The surface this nanobody covers on its target, a tropinone reductase-like protein from Magnoliopsida, spans a loop near the N-terminus, one face of a helix and a strand near the C-terminus. Nothing here was assayed: every structure and every effect on binding is a model's prediction.

Target sequence: MENRRKEERWSLKGNTALVTGGTKGIGRGIVEELAGFGVRVHTCARNEQDLNSLLDQWRKINLPVTGSVCDVSSRADREKLMEEVSSIFDGKLNILICQTNKL

Starting nanobody, numbered sequentially: DVQLQASGGGSVQAGGSLRLSCVASQNVSDFVLMGWYRQVPGSQRERVALIVEDKTDYAGSVEGRFTISRDNAKNSIYLQMNNLKPEDSAVYYCRAIGSGDYWGQGTQVTVSS

Here is the predicted structure of the unmutated complex.
């Protein structure tokens, strides 16, 4: 169908991404640019209210962004996050961007 | 911080070509996302081309005519613009996102019919 050709104009369209720390600053900018080019983006943040507010805003402008609360310094939270991401993306994660640089 | 210097704009007739350059003050391989954007006065800035990791993509209006590329040795990204149309006239900005979100100062492209 002609719509499939339009949906595939961007070589990144339909790819999947996890962007940690996506509710403010640089992480938010990356989420919005990737989603604007048609990438399915999952993001996370520690602050539930900030996350839910942004998810609502992105939904209203039809950006394909999902999110969950996660403290990436916590191993248990990271494991739960990766289980959620695997479920949402059917085991297919193409792009991983970590904006909280913890060693 | 990071400085981005855009150049290569100018005036051409429709059907012509231009190559834009954007030189970064740090290694361009350190950026997560780099791209070209354009703006006509009175309008919102629009996306033109993007590099994320080693993947490139384009707005539908420029696909097949524009090519974004990166030269790590010169700390530069480029936008090759072929078969230019009057509607391509705008100020073109490069952008890089990594440790911060940086914009070049823009370069004017004017295409006359």
């Amino acid at each position: 169908m002609e719509n499939r050709r339009k949906e595939e104009r961007w070589s990144l369209k339909g790819n999947t991404a996890l962007v940690t720390g996506g509710t403010k600053g640089i992480g938010r900018g990356i989420v919005e640019e990737l989603a604007g080019f048609g990438v399915r983006v999952h993001t996370c943040a520690r602050n539930e209210q900030d996350l839910n507010s942004l998810l609502d805003q992105w939904r209203k402008i039809n950006l394909p962004v999902t999110g969950s609360v996660c403290d990436v310094s916590s191993r248990a939270d990271r494991e739960k996050l990766m289980e959620e991401v695997s479920s949402i993306f059917d085991g297919k994660l193409n792009i991983l961007i970590c904006q909280t640089n913890k060693l | 911080d990071v400085q981005l210097q855009a150049s290569g704009g100018g005036s051409v007739q429709a059907g012509g070509s231009l190559r834009l350059s954007c030189v970064a003050s740090q290694n361009v391989s350190d950026f997560v996302l780099m791209g070209w954007y354009r703006q006509v006065p009175g309008s919102q800035r629009e996306r033109v081309a993007l590099i994320v990791e080693d993947k490139t993509d384009y707005a539908g209006s420029v696909e097949g005519r524009f090519t974004i590329s990166r030269d790590n040795a010169k700390n530069s990204i480029y936008l090759q613009m072929n078969n230019l149309k009057p509607e391509d006239s705008a100020v073109y900005y490069c952008r890089a996102i990594g440790s911060g979100d940086y914009w070049g100062q823009g370069t004017q492209v004017t295409v006359s019919s």

Each variant is compared with the baseline, the best design so far. Swaps are always in the binder.

Q: The starting design has no reliable pose from which to read contacts. What does Tyr58→Phe in CDR2 do?

A: It is predicted to improve binding and becomes the baseline. Phe58 makes no steady target contact, so the interface does not explain the gain.

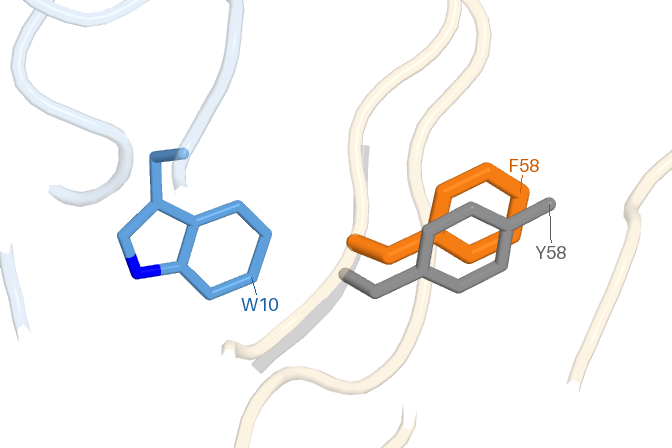
Tyr58→Phe near target Trp10, with the old side chain gray, the new one orange and the target blue. These views use one predicted model apiece and draw its polar contacts as dashes; the text counts only contacts that most of the models share.

Q: Phe58 has no lasting contact, and Asp101 in CDR3 grazes target Ile26. What about Phe58→Gln with Asp101→Leu?

A: The pair is predicted to be neutral, so the baseline stays. Gln58 brushes target Arg9 and Trp10, Leu101 brushes target Gly25, Ile26 and Gly29, and binder Arg95 stops packing against target Glu33. Both positions seem peripheral.

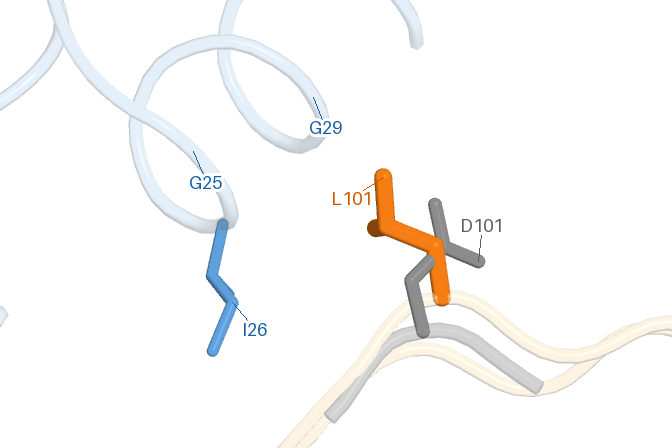
Asp101→Leu beside target Gly25, Ile26 and Gly29.

Q: Glu53 in CDR2 lightly touches target Ile95 and Leu96. How does Glu53→Gln fare?

A: Predicted binding is essentially unchanged, and the swap is set aside. Gln53 hydrogen-bonds to the backbone of target Leu96, evidently too little to matter here.

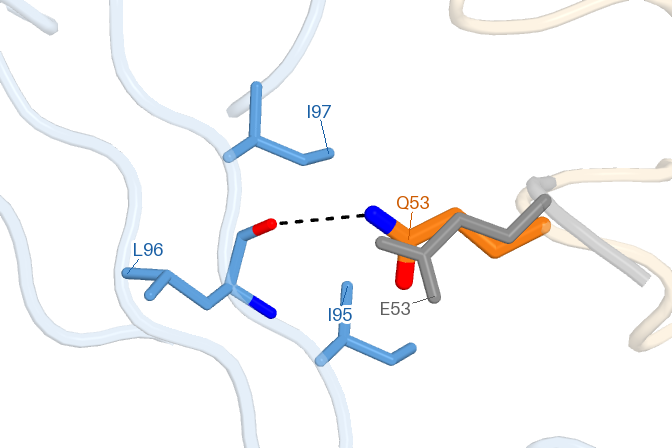
Glu53→Gln beside target Ile95, Leu96 and Ile97.

Q: Ser99 in CDR3 skims target Ile26. What follows from Ser99→Ile?

A: The swap is predicted to impair binding and is dropped. No reliable pose remains; perhaps the loop cannot accommodate a branched side chain here.

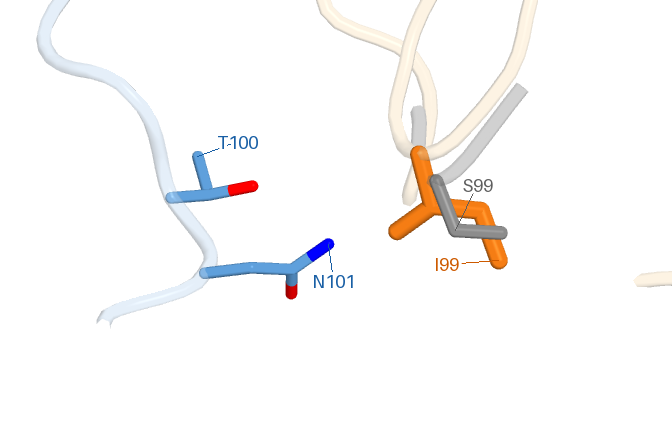
Ser99→Ile with target Thr100 and Asn101.

Q: In CDR2, Lys55 packs against target Leu12 and Ile95, while Asp57 contacts and hydrogen-bonds to target Ser11 and the Leu12 backbone. Gly98 in CDR3 grazes target Ile26. What do Lys55→Tyr, Asp57→His and Gly98→Ser do together?

A: They are predicted to stabilize the complex greatly, and all enter the baseline. Tyr55 packs against target Leu12, Lys13, Gly14, Asn94 and Ile95. His57 meets target Lys13, Gly14, Phe37 and Val39 and hydrogen-bonds to the Gly14 backbone, while Ser98 still only grazes target Ile26. Rings plausibly cover this partly hydrophobic patch better than charged side chains, though no swap is isolated.

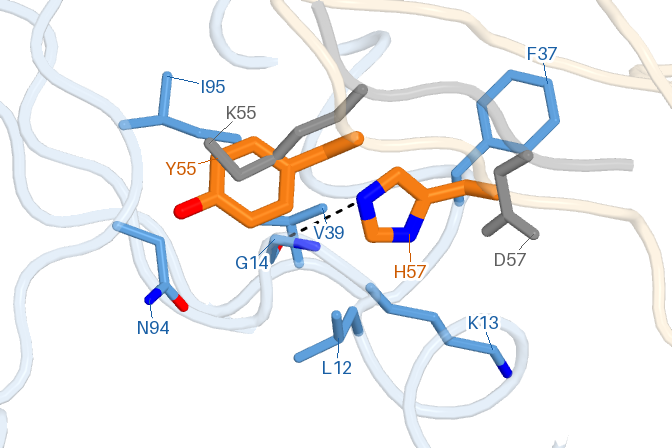
Lys55→Tyr and Asp57→His among target Leu12, Lys13, Gly14, Phe37, Val39, Asn94 and Ile95.

Q: Asp101 still brushes target Ile26. What about Asp101→Ile?

A: It is predicted to be neutral and is not kept. Ile101 just reaches target Gly29. Binder Leu33 gains packing against target Glu33 and Leu34, perhaps offsetting two losses: binder Arg47's salt bridge to target Glu33 and binder Leu50's contact with target Leu34.

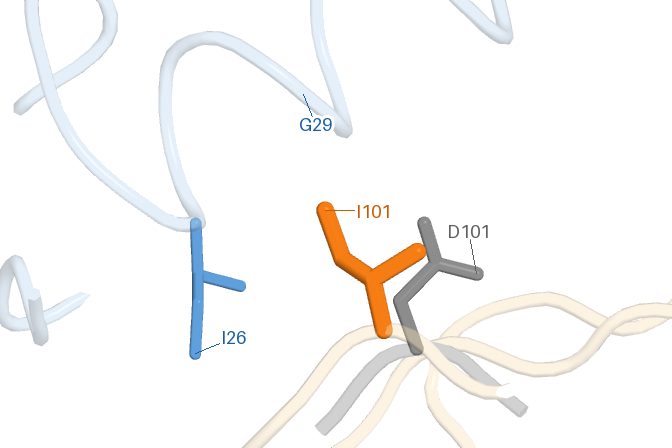
Asp101→Ile near target Ile26 and Gly29.

Q: Val32 in CDR1 rests on target Ile30 and Ile97, and Arg95 in CDR3 packs against target Glu33 in a salt bridge. What happens with Val32→Asp and Arg95→Gln?

A: The pair is predicted to be strongly deleterious and is discarded. The pose becomes uncertain. Placing a charge against isoleucines or removing the salt bridge could each be responsible.

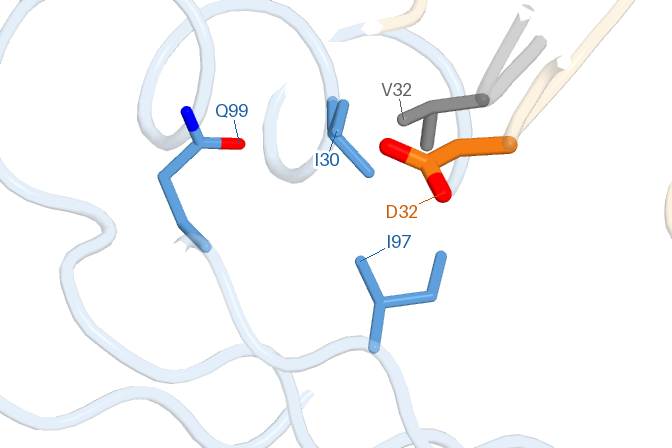
Val32→Asp beside target Ile30, Ile97 and Gln99.

Q: Leu33 in CDR1 lightly touches target Ile30 and Glu33. What does Leu33→Phe do?

A: It is predicted to destabilize the complex, so leucine stays. Phe33 packs against target Glu33, and binder Leu50 loses target Leu34. The ring may be too bulky to sit well against the helix.

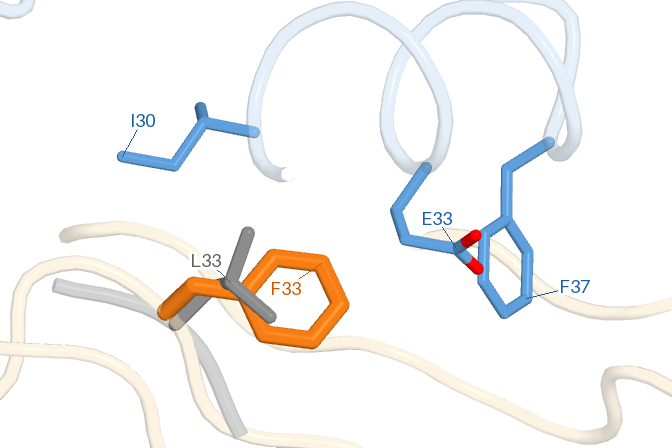
Leu33→Phe beside target Ile30, Glu33 and Phe37.

Q: Glu53 skims target Asn94, Ile95 and Leu96, while His57 contacts target Lys13, Gly14, Phe37 and Val39. How do Glu53→Gln and His57→Gly fare?

A: This variant is predicted to be beneficial and becomes the baseline. Gln53 again bonds to target Leu96's backbone, and Gly57 only brushes target Leu12 and Phe37. Binder Leu50 trades target Leu34 for Leu12, binder Val52 trades target Ile95 for Leu12 and Leu34, and binder Tyr55 leaves target Lys13. Since Gln53 was neutral on an earlier baseline, glycine may be what lets CDR2 settle around target Leu12.

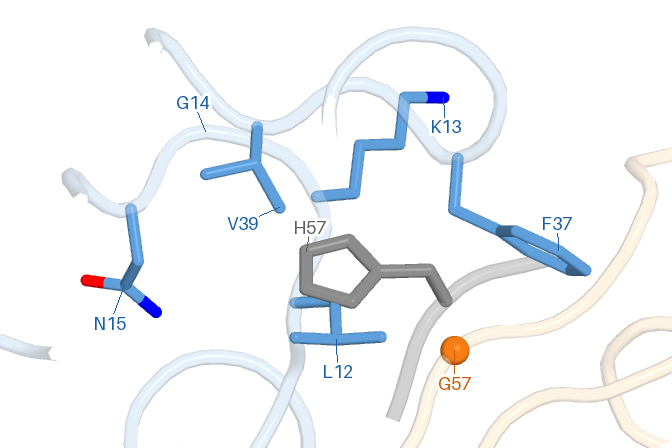
His57→Gly near target Leu12, Lys13, Gly14, Phe37 and Val39.

Q: In CDR2, Val52 packs against target Leu12 and Leu34, and Thr56 forms backbone hydrogen bonds with target Trp10 and Leu12. Ser98 grazes target Ile26 and Gln99. What about Val52→Ile, Thr56→Ile and Ser98→Asp?

A: Together they are predicted to impair binding, and none is kept. Ile52 adds target Ile95 and Ile97, Ile56 keeps its bonds and adds target Arg9, and Asp98 skims target Ile26. Binder Asp54 exchanges packing on target Trp10 for a backbone bond. These mostly added contacts do not explain the decline.

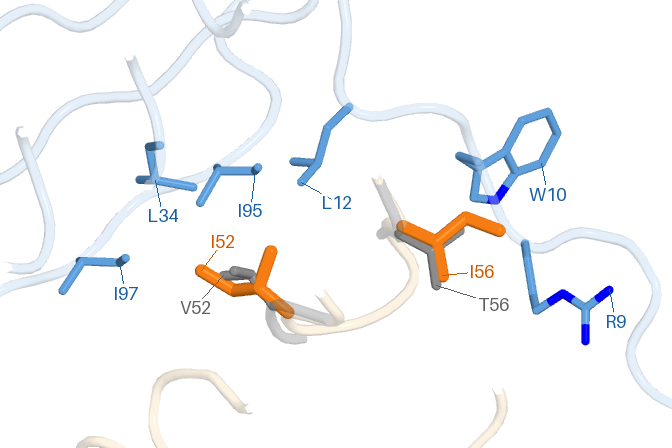
Val52→Ile and Thr56→Ile among target Arg9, Trp10, Leu12, Leu34, Ile95 and Ile97.

Q: Leu50 in CDR2 lies against target Leu12 and Phe37, and Gly100 in CDR3 brushes target Ile26. What follows from Leu50→Trp with Gly100→Trp?

A: The pair is predicted to destabilize the complex severely and is dropped. Trp50 reaches target Gly14, Leu34, Phe37, Val39 and Ile95, while Trp100 only brushes target Ile26. Binder Tyr37 stops packing on target Glu33, and binder Val52 on target Leu34, suggesting that the bulk displaces neighbors.

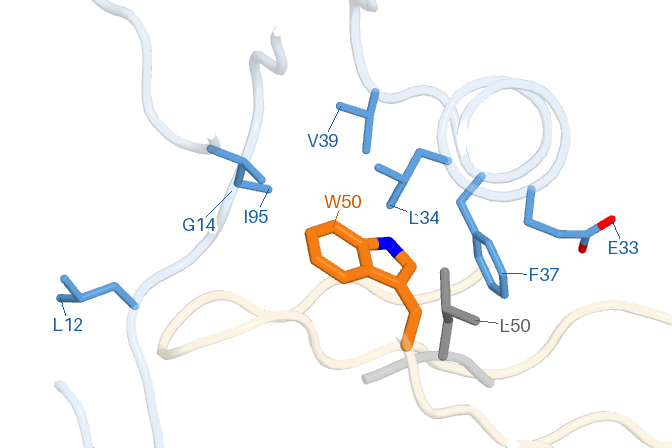
Leu50→Trp among target Leu12, Gly14, Leu34, Phe37, Val39 and Ile95.

Q: Asp54 in CDR2 rests on target Trp10, Tyr55 on target Trp10, Leu12, Asn94 and Ile95, and Ser99 skims target Ile26. What do Asp54→Glu, Tyr55→Asn and Ser99→Asp do?

A: They are predicted to impair binding sharply, so the baseline holds. Glu54 has no steady contact, Asn55 retains only target Leu12, and Asp99 skims target Ile26. Binder Val52 gains target Ile95, but binder Leu33 loses target Ile30. Losing the ring's broad coverage probably contributes.

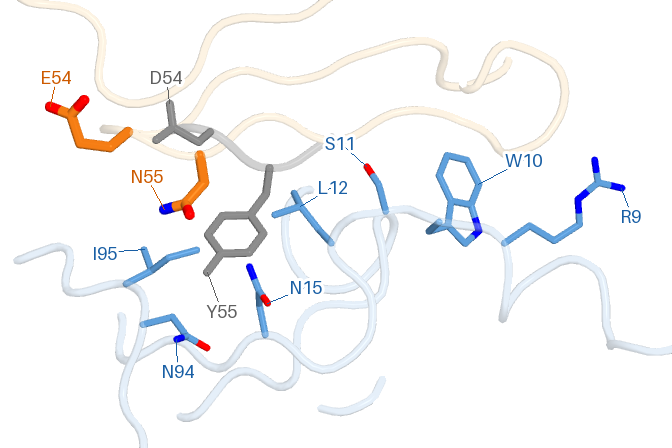
Asp54→Glu and Tyr55→Asn near target Trp10, Leu12, Asn94 and Ile95.

Q: Leu33 packs against target Ile30, Gly57 grazes target Leu12 and Phe37, and Ile97 in CDR3 covers target Ile26 and Ile30. What about Leu33→Glu, Gly57→Asn and Ile97→Gln?

A: The set is predicted to be highly deleterious and is discarded. No dependable pose emerges. Polar side chains likely suit the helix's isoleucines poorly, though Asn57 may share the blame.

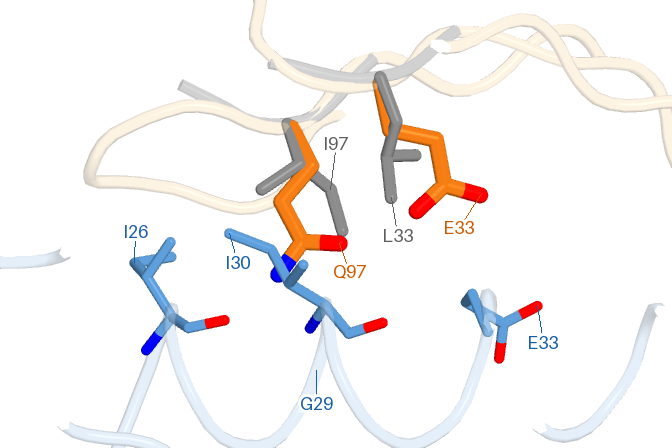
Leu33→Glu and Ile97→Gln, overlaid on the baseline pose, near target Ile26, Gly29, Ile30 and Glu33.

Q: Gln53 bonds to target Leu96's backbone, and Tyr55 spans target Trp10, Leu12, Asn94 and Ile95. How do Gln53→Tyr and Tyr55→Val fare?

A: They are predicted to destabilize the complex greatly and are not kept. Tyr53 preserves the bond, but Val55 reaches only target Ser11 and Leu12. Binder Leu33 and Val52 lose their hydrophobic packing too. Valine may be too short to bridge loop and strand.

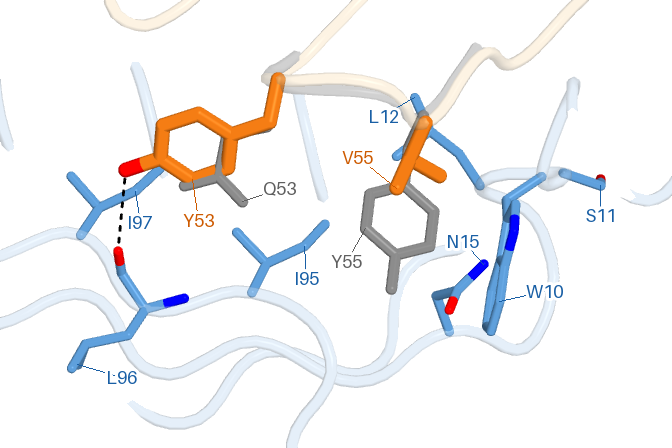
Gln53→Tyr and Tyr55→Val near target Trp10, Ser11, Leu12, Ile95 and Leu96.

Q: Thr56 pairs with the target loop's backbone, Arg95 salt-bridges target Glu33, and Ser98 brushes target Ile26 and Gln99. What happens with Thr56→Ile, Arg95→Pro and Ser98→Phe?

A: The combination is predicted to be deleterious and is dropped. Ile56 keeps its bonds and adds target Arg9, Pro95 has no lasting contact, and Phe98 packs against target Glu33. Binder Asp54 gains a backbone bond to target Trp10, while binder Ile97 loses target Ile30. The missing salt bridge is one plausible cause.

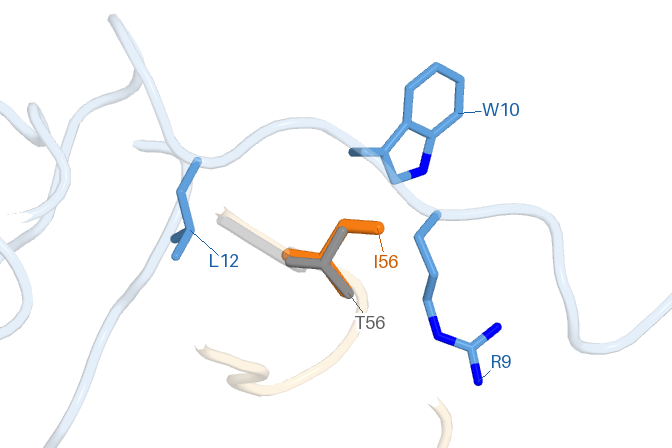
Thr56→Ile beside target Arg9, Trp10 and Leu12.

Q: Asp54 touches target Trp10, Tyr55 bridges the target's loop and strand, and Arg95 pairs with target Glu33. What about Asp54→Trp, Tyr55→Asp and Arg95→Tyr?

A: These swaps are predicted to impair binding severely, and the baseline stands. The pose is unreliable, possibly because the ring at 55 and the charge at 95 vanish together.

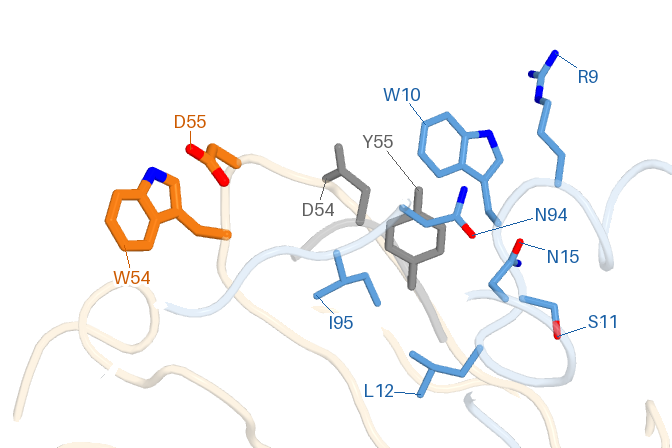
Asp54→Trp and Tyr55→Asp, overlaid on the baseline pose, near target Trp10, Leu12, Asn94 and Ile95.

Q: Gly57 skims target Leu12 and Phe37, and Ser98 skims target Ile26 and Gln99. What do Gly57→Met and Ser98→Met do?

A: The pair is predicted to destabilize the complex and is set aside. Met57 packs against target Phe37 and Val39, while Met98 keeps serine's faint contacts. Binder Leu50 and Val52 lose target Leu12, and Val52 also loses target Leu34. As with histidine, a large side chain at 57 seems to hold them away.

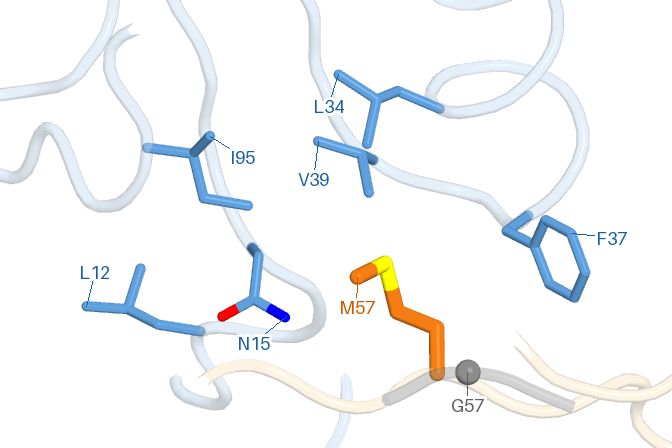
Gly57→Met near target Leu12, Leu34, Phe37 and Val39.

The best design carries Glu53→Gln, Lys55→Tyr, Asp57→Gly, Tyr58→Phe and Gly98→Ser. It has a confidently modelled interface and is predicted to bind far better than the start.

Final sequence: DVQLQASGGGSVQAGGSLRLSCVASQNVSDFVLMGWYRQVPGSQRERVALIVQDYTGFAGSVEGRFTISRDNAKNSIYLQMNNLKPEDSAVYYCRAISSGDYWGQGTQVTVSS

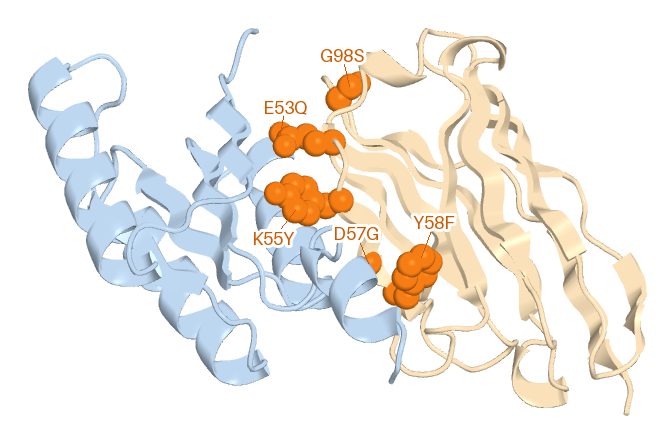
The final complex, with the target pale blue, the binder pale orange and side chains that differ from the start as orange spheres.

For this target, the predictions favor modest aliphatic side chains on the hydrophobic surface: binder Val32, Leu33 and Ile97 around target Ile30, and binder Leu50 and Val52 around target Leu12. They favor an aromatic at binder position 55 spanning target Trp10, Leu12, Asn94 and Ile95, with glycine at 57 leaving room nearby. Binder Thr56 pairs with the loop's backbone and Gln53 bonds to the strand's, while target Glu33 is met by binder Arg95 and framework Arg47 and Tyr37.

Although many swaps were tried only in combination, the predictions argue against polar residues facing the target's isoleucines, extra bulk at binder positions 33, 50, 57 and 99, and giving up binder Tyr55 or Arg95.